The site on this DUF427 domain-containing protein from Gammaproteobacteria poses a mixed chemical problem. Its strands and loops set tyrosines, a tryptophan and prolines among charges of both signs, so a nanobody has to cover rings while finding partners for any polar groups it takes out of water.

Target: MAAKRDDRIHLEAAPVRVRVSAGEVLLADSRDAITLHERGYPTRWYLPHADIAPDRLNPSTTRTHCPHKGEAQYYHLQLPGGETLEDAAWAYRQPIEAVAAIAGRVAFDHPQLRLHVESA

Starting nanobody: EVQLVESGGGLVQPGRSLTLSCAASGFTVSAVSMGWYRQAPGKQRELVAAIADGDTEYADSVKGRFTISRDNAKNSIYLQMNSLRPEDTALYYCARGKDHLFAPPAVWGQGTQVTVSS

This is the structural model for those sequences.
Amino acid sequence: MAAKRDDRIHLEAAPVRVRVSAGEVLLADSRDAITLHERGYPTRWYLPHADIAPDRLNPSTTRTHCPHKGEAQYYHLQLPGGETLEDAAWAYRQPIEAVAAIAGRVAFDHPQLRLHVESA
Amino acid sequence: EVQLVESGGGLVQPGRSLTLSCAASGFTVSAVSMGWYRQAPGKQRELVAAIADGDTEYADSVKGRFTISRDNAKNSIYLQMNSLRPEDTALYYCARGKDHLFAPPAVWGQGTQVTVSS
């Protein structure tokens, strides 16, 4: 009898284009995202830091620990009109081995953000 | 539009129980992490309990006394608070989380006051 491991997280490097915007402002545009599927959570796209518009990510003092991914470091997003979206993005700089592929990449979640995902 | 509406707060004596409710609209509570936070006067807002896909986490100070639960049919979460103590006095907020149970929330409710006092 073989025991099946219950995989909570699945990563894939799907050929998609991911754009992140706030209203008409484009904040990120990437063809090199890692897609993260996690049971009970929305799909997340982890984008290379280089694909994010310069000077938009301001380091936050917020740190949290995810038992399945590691320590998350957060960023505030700075919009052109002076508005700041607090803790709207995060990264795992030293993720646990199971999700090593997302190391240093950035994911986004904030009510004012829209993610557009399309086949590349 | 995303909204979170808390209810069930009030004044209670130490040792008694209360149930807080949070009705969500604009998203499905079963598809995301949800949590209860509290803010006592002069303190920062702190996580009390969180739930995602059957996983739950609790602050050490409330373990064994508080239970978070979810009713998918009513698109709501609850906080059952037993054996209440004066230090549980706080404004309690319902919140939609981000990436994991301990992540800072993306959306907050208005809060409901719980006061534990003789």

All structures and binding outcomes here are computed, and none has been measured. Numbering runs sequentially along each chain, not by an antibody scheme.

At the start, the binder's CDR1 and CDR2 lie against the target's R39 to P42 loop, while CDR3 reaches the strands bearing target T64, K69, W90 and D109. Each trial mutates the running best, initially this starting nanobody.

## Trial 1: V32Y and G97K

Binder V32 rests on target P42, and G97 grazes target D109. The predicted verdict on V32Y with G97K is greatly improved binding, and both are carried forward. Y32 stays on P42, while K97 finds no steady partner. Binder K98 gains a hydrogen bond to the D109 backbone, and binder P104 leaves target T62. The ring may cover the proline better, or replacing glycine may stiffen CDR3; the pair cannot be separated.

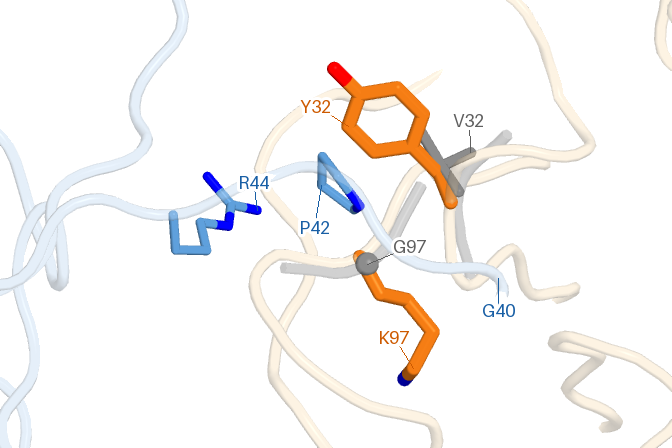
V32Y and G97K beside target G40, P42 and R44, with old side chains gray, new ones orange and target residues blue. Here and below, any dashes link polar atoms that lie close in one sampled model; the text goes by what most predictions agree on, which may be fewer bonds.

## Trial 2: D99M and L101F

Binder D99 forms a salt bridge with target K69, lies against W90 and Y92, and hydrogen-bonds to Y92; binder L101 brushes target Y41. The D99M and L101F changes seem to hurt predicted binding badly. No reliable bound arrangement emerges, plausibly because methionine cannot answer the lysine's charge.

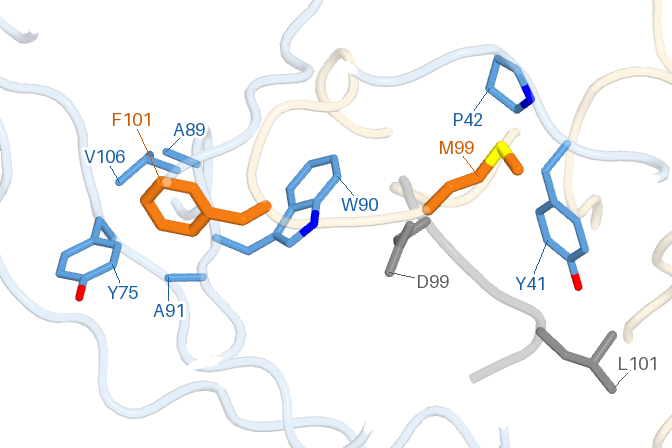
D99M and L101F laid onto the earlier design's pose, near target Y41, P42 and W90.

## Trial 3: A31H and A106M

Binder A31 skims target G40, Y41 and P42, and binder A106 just reaches target D109 and P111. The modelled affinity of the A31H, A106M variant, set against the running best, comes out far behind. Its placement is uncertain, and either larger side chain might crowd the interface.

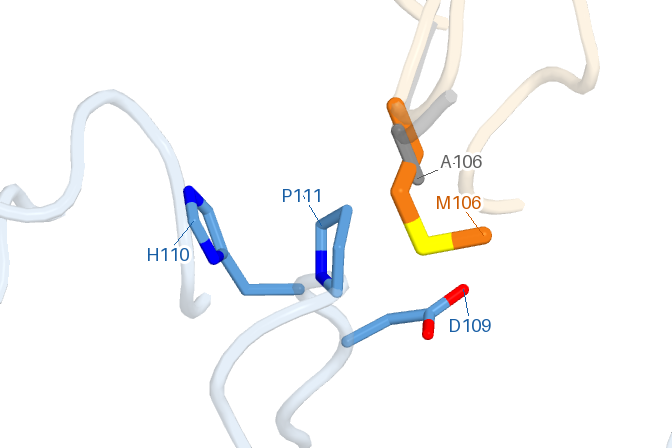
A106M beside target D109, H110 and P111.

## Trial 4: K98G and H100F

Binder K98 lies against target W90 and D109, hydrogen-bonds to the D87 and D109 backbones, and bonds to R44 through its own backbone. Binder H100 hydrogen-bonds to target T64 and nestles against T64, H65 and C66. With the running best as the baseline, K98G with H100F sharply lowers predicted affinity. No convincing complex forms, perhaps because glycine removes the lysine's reach and phenylalanine lacks histidine's hydrogen-bonding nitrogens.

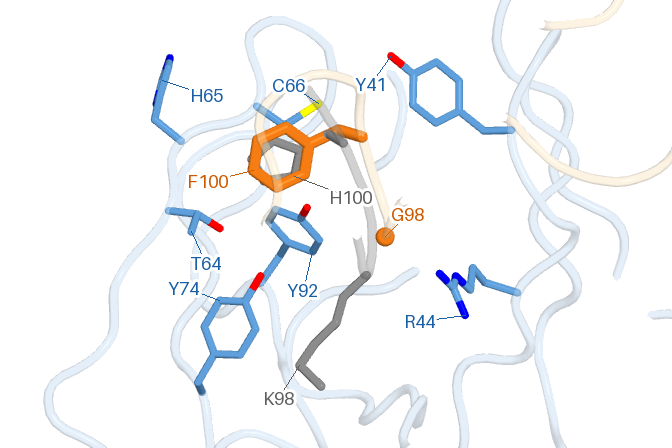
H100F and K98G with target R44, T64, H65 and C66.

## Trial 5: D53K and D99L

Binder D53 sits against target R39 and G40, pairing with the arginine's charge, as binder D99 does with target K69. The computed verdict on D53K with D99L is greatly reduced binding. The binder cannot be placed with confidence. Neither salt bridge is chemically possible now, and K53 may repel R39.

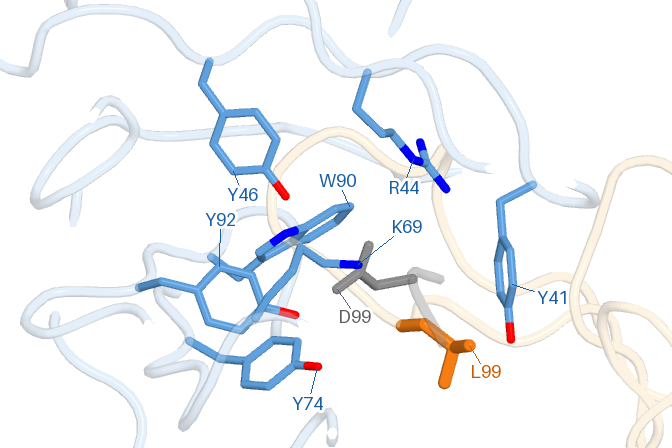
D99L laid onto the earlier design's pose, among target Y46, K69, W90 and Y92.

## Trial 6: A31L and P104G

Binder A31 lightly touches the target loop around Y41, and binder P104 leans on target Y74. The A31L and P104G changes seem to hurt severely in the prediction, which yields no dependable contacts. Glycine may cost both the ring packing and the backbone restraint of proline, though leucine could contribute.

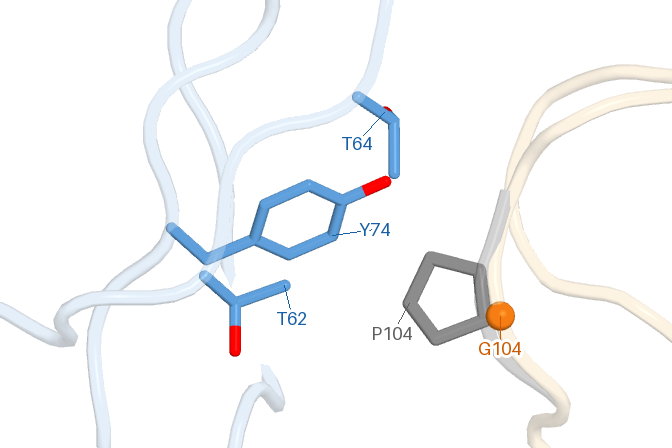
P104G beside target T62, T64 and Y74.

## Trial 7: A31S and S33P

Binder A31 lies at the fringe of target G40 to P42, while binder S33 rests on target Y41. The predicted affinity of the A31S, S33P variant comes out ahead of the running best, and both mutations are kept. S31 remains peripheral, P33 rests on Y41, and binder K98 loses its bond to the target D109 backbone. The contacts do not explain the gain, though proline may help preshape CDR1.

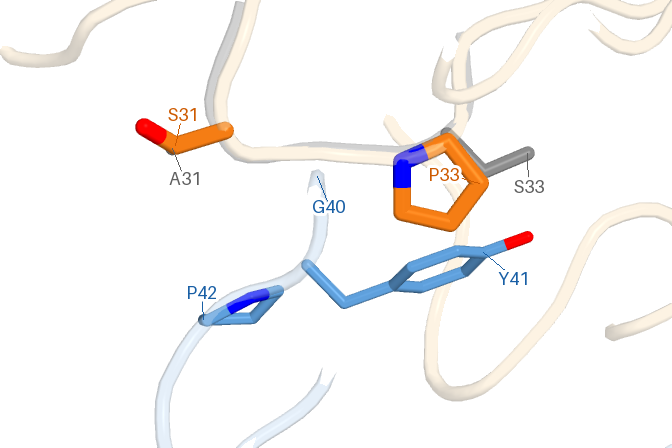
A31S and S33P against target G40, Y41 and P42.

## Trial 8: P33V and P104R

Binder P33 and P104 each meet a target tyrosine, Y41 and Y74 respectively. Relative to the running best, P33V with P104R greatly lowers expected affinity. No trustworthy pose results. Both loops lose a backbone restraint, and a long, charged arginine may fit poorly where a compact ring sat.

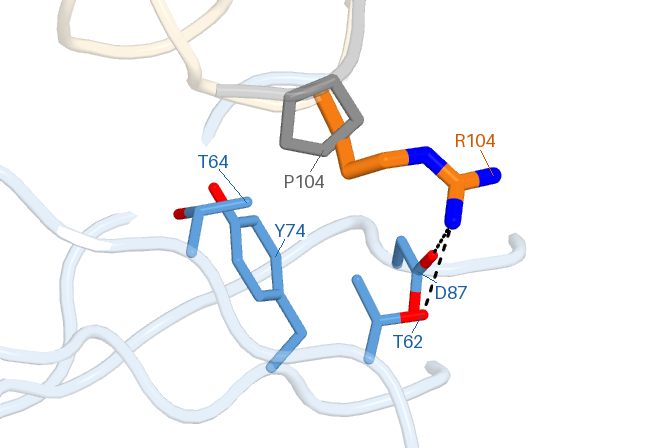
P104R near target T62, T64, Y74 and D87.

## Trial 9: K98R and H100L

Binder K98 engages target R44, D87, W90 and D109, and binder H100 lines target T64 to C66. The predicted verdict on K98R with H100L is much weaker binding, with the complex left unresolved. Keeping the positive charge is not enough here: arginine's broader tip may fit badly, or leucine may forfeit the T64 hydrogen bond.

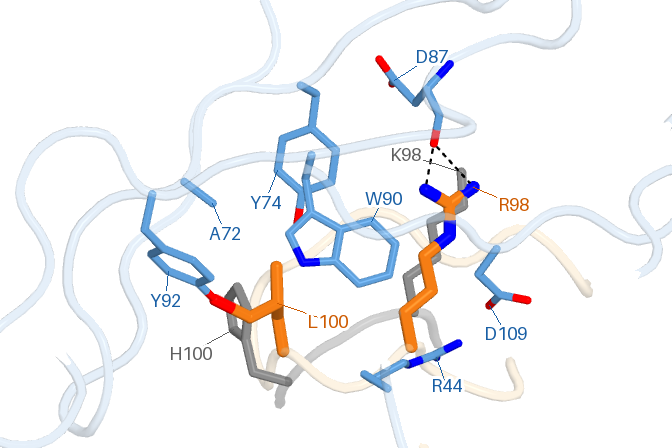
K98R and H100L with target R44, D87, W90 and D109.

## Trial 10: K98G and H100F

This pair returns, now with S31 and P33 in the binder. K98 still lies on target W90 and D109, and H100 still bonds to target T64. The changes seem to hurt modelled binding heavily. Again no credible pose appears, suggesting that the altered CDR1 cannot compensate for these CDR3 losses.

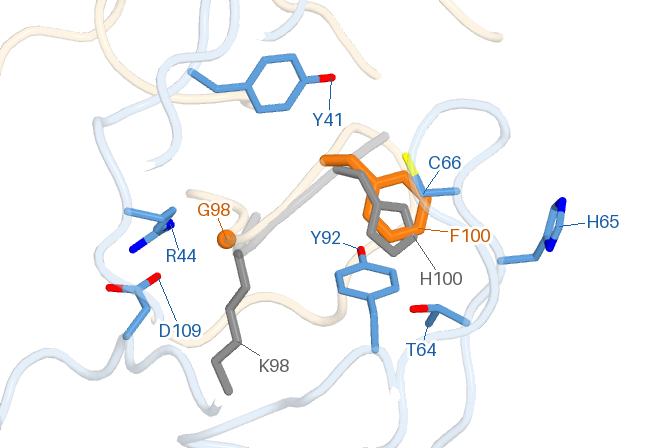
H100F and K98G among target R44, T64, H65, C66 and D109.

## Trial 11: S31D and D53L

Binder S31 skirts target G40 to P42, and binder D53 makes its salt bridge with target R39. The computed affinity of the S31D, D53L variant comes out behind the running best. D31 remains marginal, and L53 keeps the packing on target R39 and G40 without the charge pairing, which is the likeliest cost.

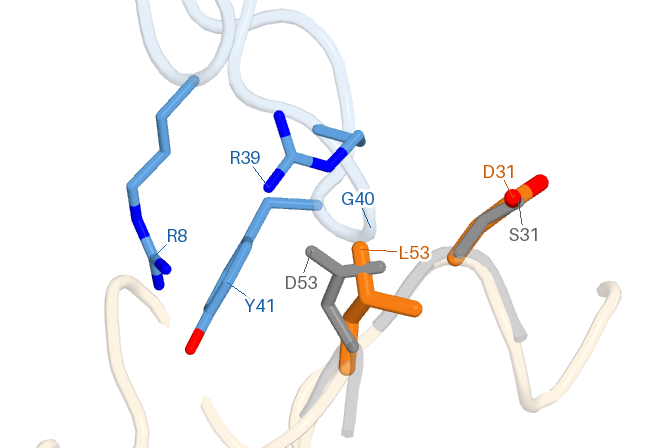
D53L and S31D near target R8, R39, G40 and Y41.

## Trial 12: K98H and P104I

Binder K98 spans target R44, D87, W90 and D109, while binder P104 covers target Y74. Against the running best, K98H with P104I steeply lowers predicted affinity. Yet H98 keeps those partners and adds a hydrogen bond to D109, I104 reaches target T62 and D87 besides Y74, and binder V107 meets target P111. These contacts do not explain the loss; the lysine's charge or the proline's rigidity may matter more.

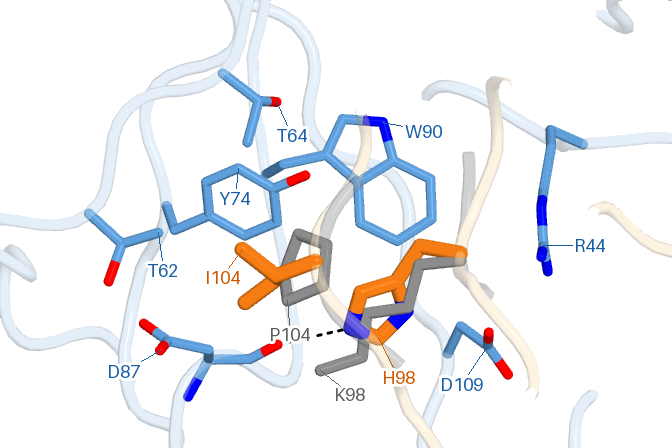
K98H and P104I with target T62, Y74, D87, W90 and D109.

## Trial 13: S31D and A106F

Binder S31 has only glancing contact around target Y41, as binder A106 has with target D109 and P111. The S31D and A106F changes seem to do great harm to expected binding. The bound geometry is uncertain, but bulk at 106 would be a cause shared with A106M.

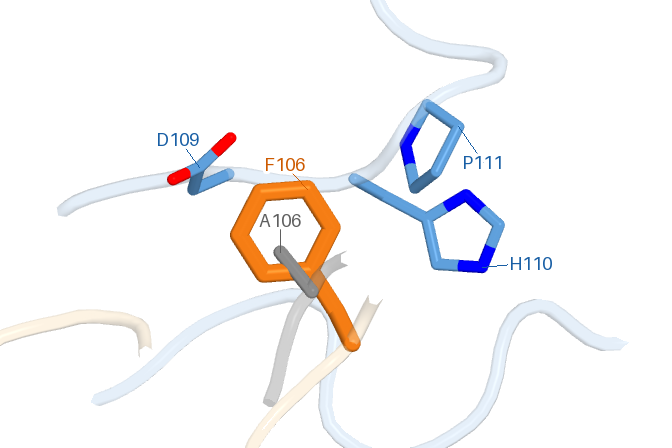
A106F beside target D109, H110 and P111.

## Trial 14: S31I and P33G

Binder S31 borders the target's G40 to P42 stretch, where binder P33 presses on target Y41. The predicted affinity of the S31I, P33G variant comes out about even, so the running best stays. G33 scarcely reaches the target, but backbone hydrogen bonds appear from binder I31 and L101 to target Y41, and from binder Y32 to target G40. These may offset the lost packing.

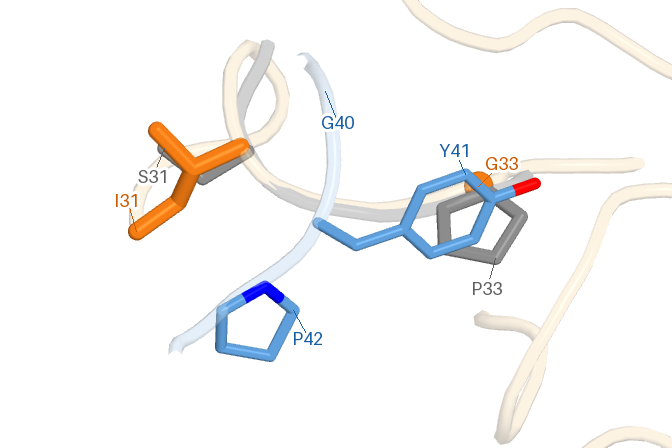
S31I and P33G against target G40, Y41 and P42.

## Trial 15: P33D and D53N

Binder P33 sits on target Y41, and binder D53 pairs with target R39. With the running best as the baseline, P33D with D53N greatly lowers modelled affinity. D33 touches and hydrogen-bonds to Y41, but N53 loses R39. Binder A52 leaves Y41, D55 loses its salt bridge to target R8, and D99 its packing against target Y92, although H100 gains a bond to Y92. Loosening of CDR2 probably outweighs the new hydrogen bonds.

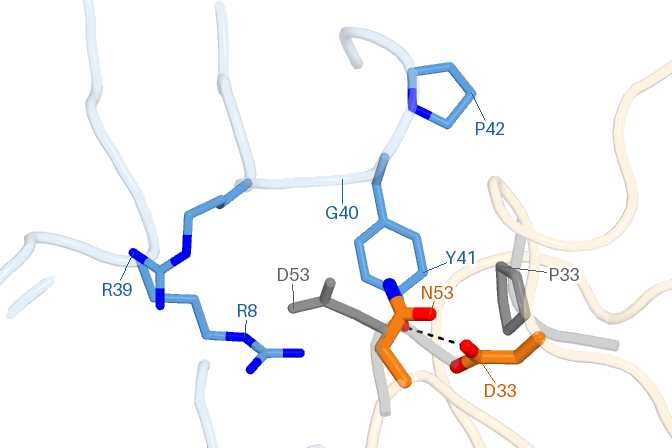
D53N and P33D near target R8, R39, G40 and Y41.

## Trial 16: H100Q and P104Y

Binder H100 bonds to target T64 and adjoins H65 and C66; binder P104 abuts target Y74. The predicted verdict on H100Q with P104Y is far weaker binding, without a well-defined complex. Glutamine can hydrogen-bond but may not replace a flat ring, and tyrosine may be too large for the proline's place.

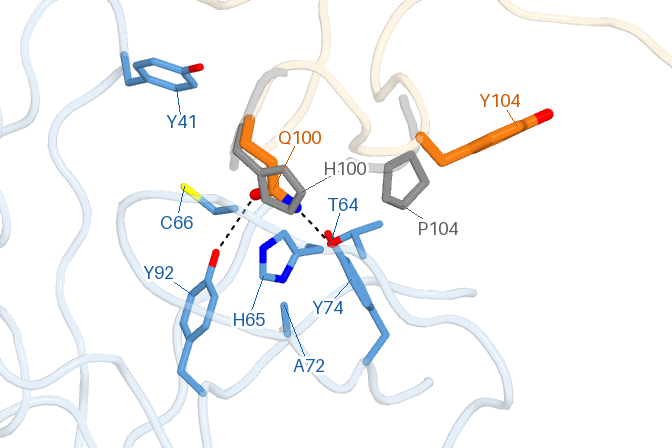
H100Q and P104Y with target T64, H65, C66 and Y74.

## What the predictions favor

The best design of the series carries V32Y, G97K, A31S and S33P. Its predicted binding is far better than the start's, and its interface is modelled with moderate confidence.

Best design: EVQLVESGGGLVQPGRSLTLSCAASGFTVSSYPMGWYRQAPGKQRELVAAIADGDTEYADSVKGRFTISRDNAKNSIYLQMNSLRPEDTALYYCARKKDHLFAPPAVWGQGTQVTVSS

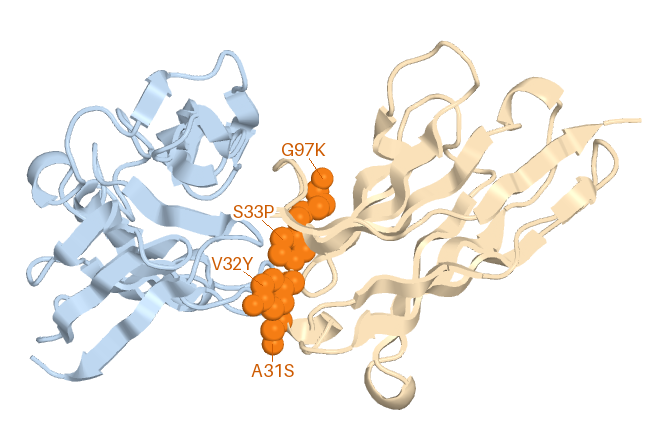
The whole final complex, target pale blue and binder pale orange, with side chains that differ from the start as orange spheres.

Because mutations come in pairs, preferences at single positions are inferences. In CDR3, the predictions favor lysine at 98 against target W90 and D109, aspartate at 99 for target K69, Y46 and Y92, and histidine at 100 for target T64. Around them, binder R96 pairs with target D109, F102 covers target P67, and a compact proline at 104 meets target Y74.

In CDR2 they favor acids at 53 and 55, facing target R39 and R8, with A52 against target Y41. In CDR1, tyrosine at 32 covers target P42, favored together with lysine at 97. Serine at 31 with proline at 33 suits the Y41 loop, though isoleucine with glycine does about as well.

The predictions argue against trading the charged and polar anchors for hydrophobic side chains, removing the acid at 53, replacing P104, or adding bulk at 106. They favor matched charges and compact packing against the target's rings over simply touching more of its surface.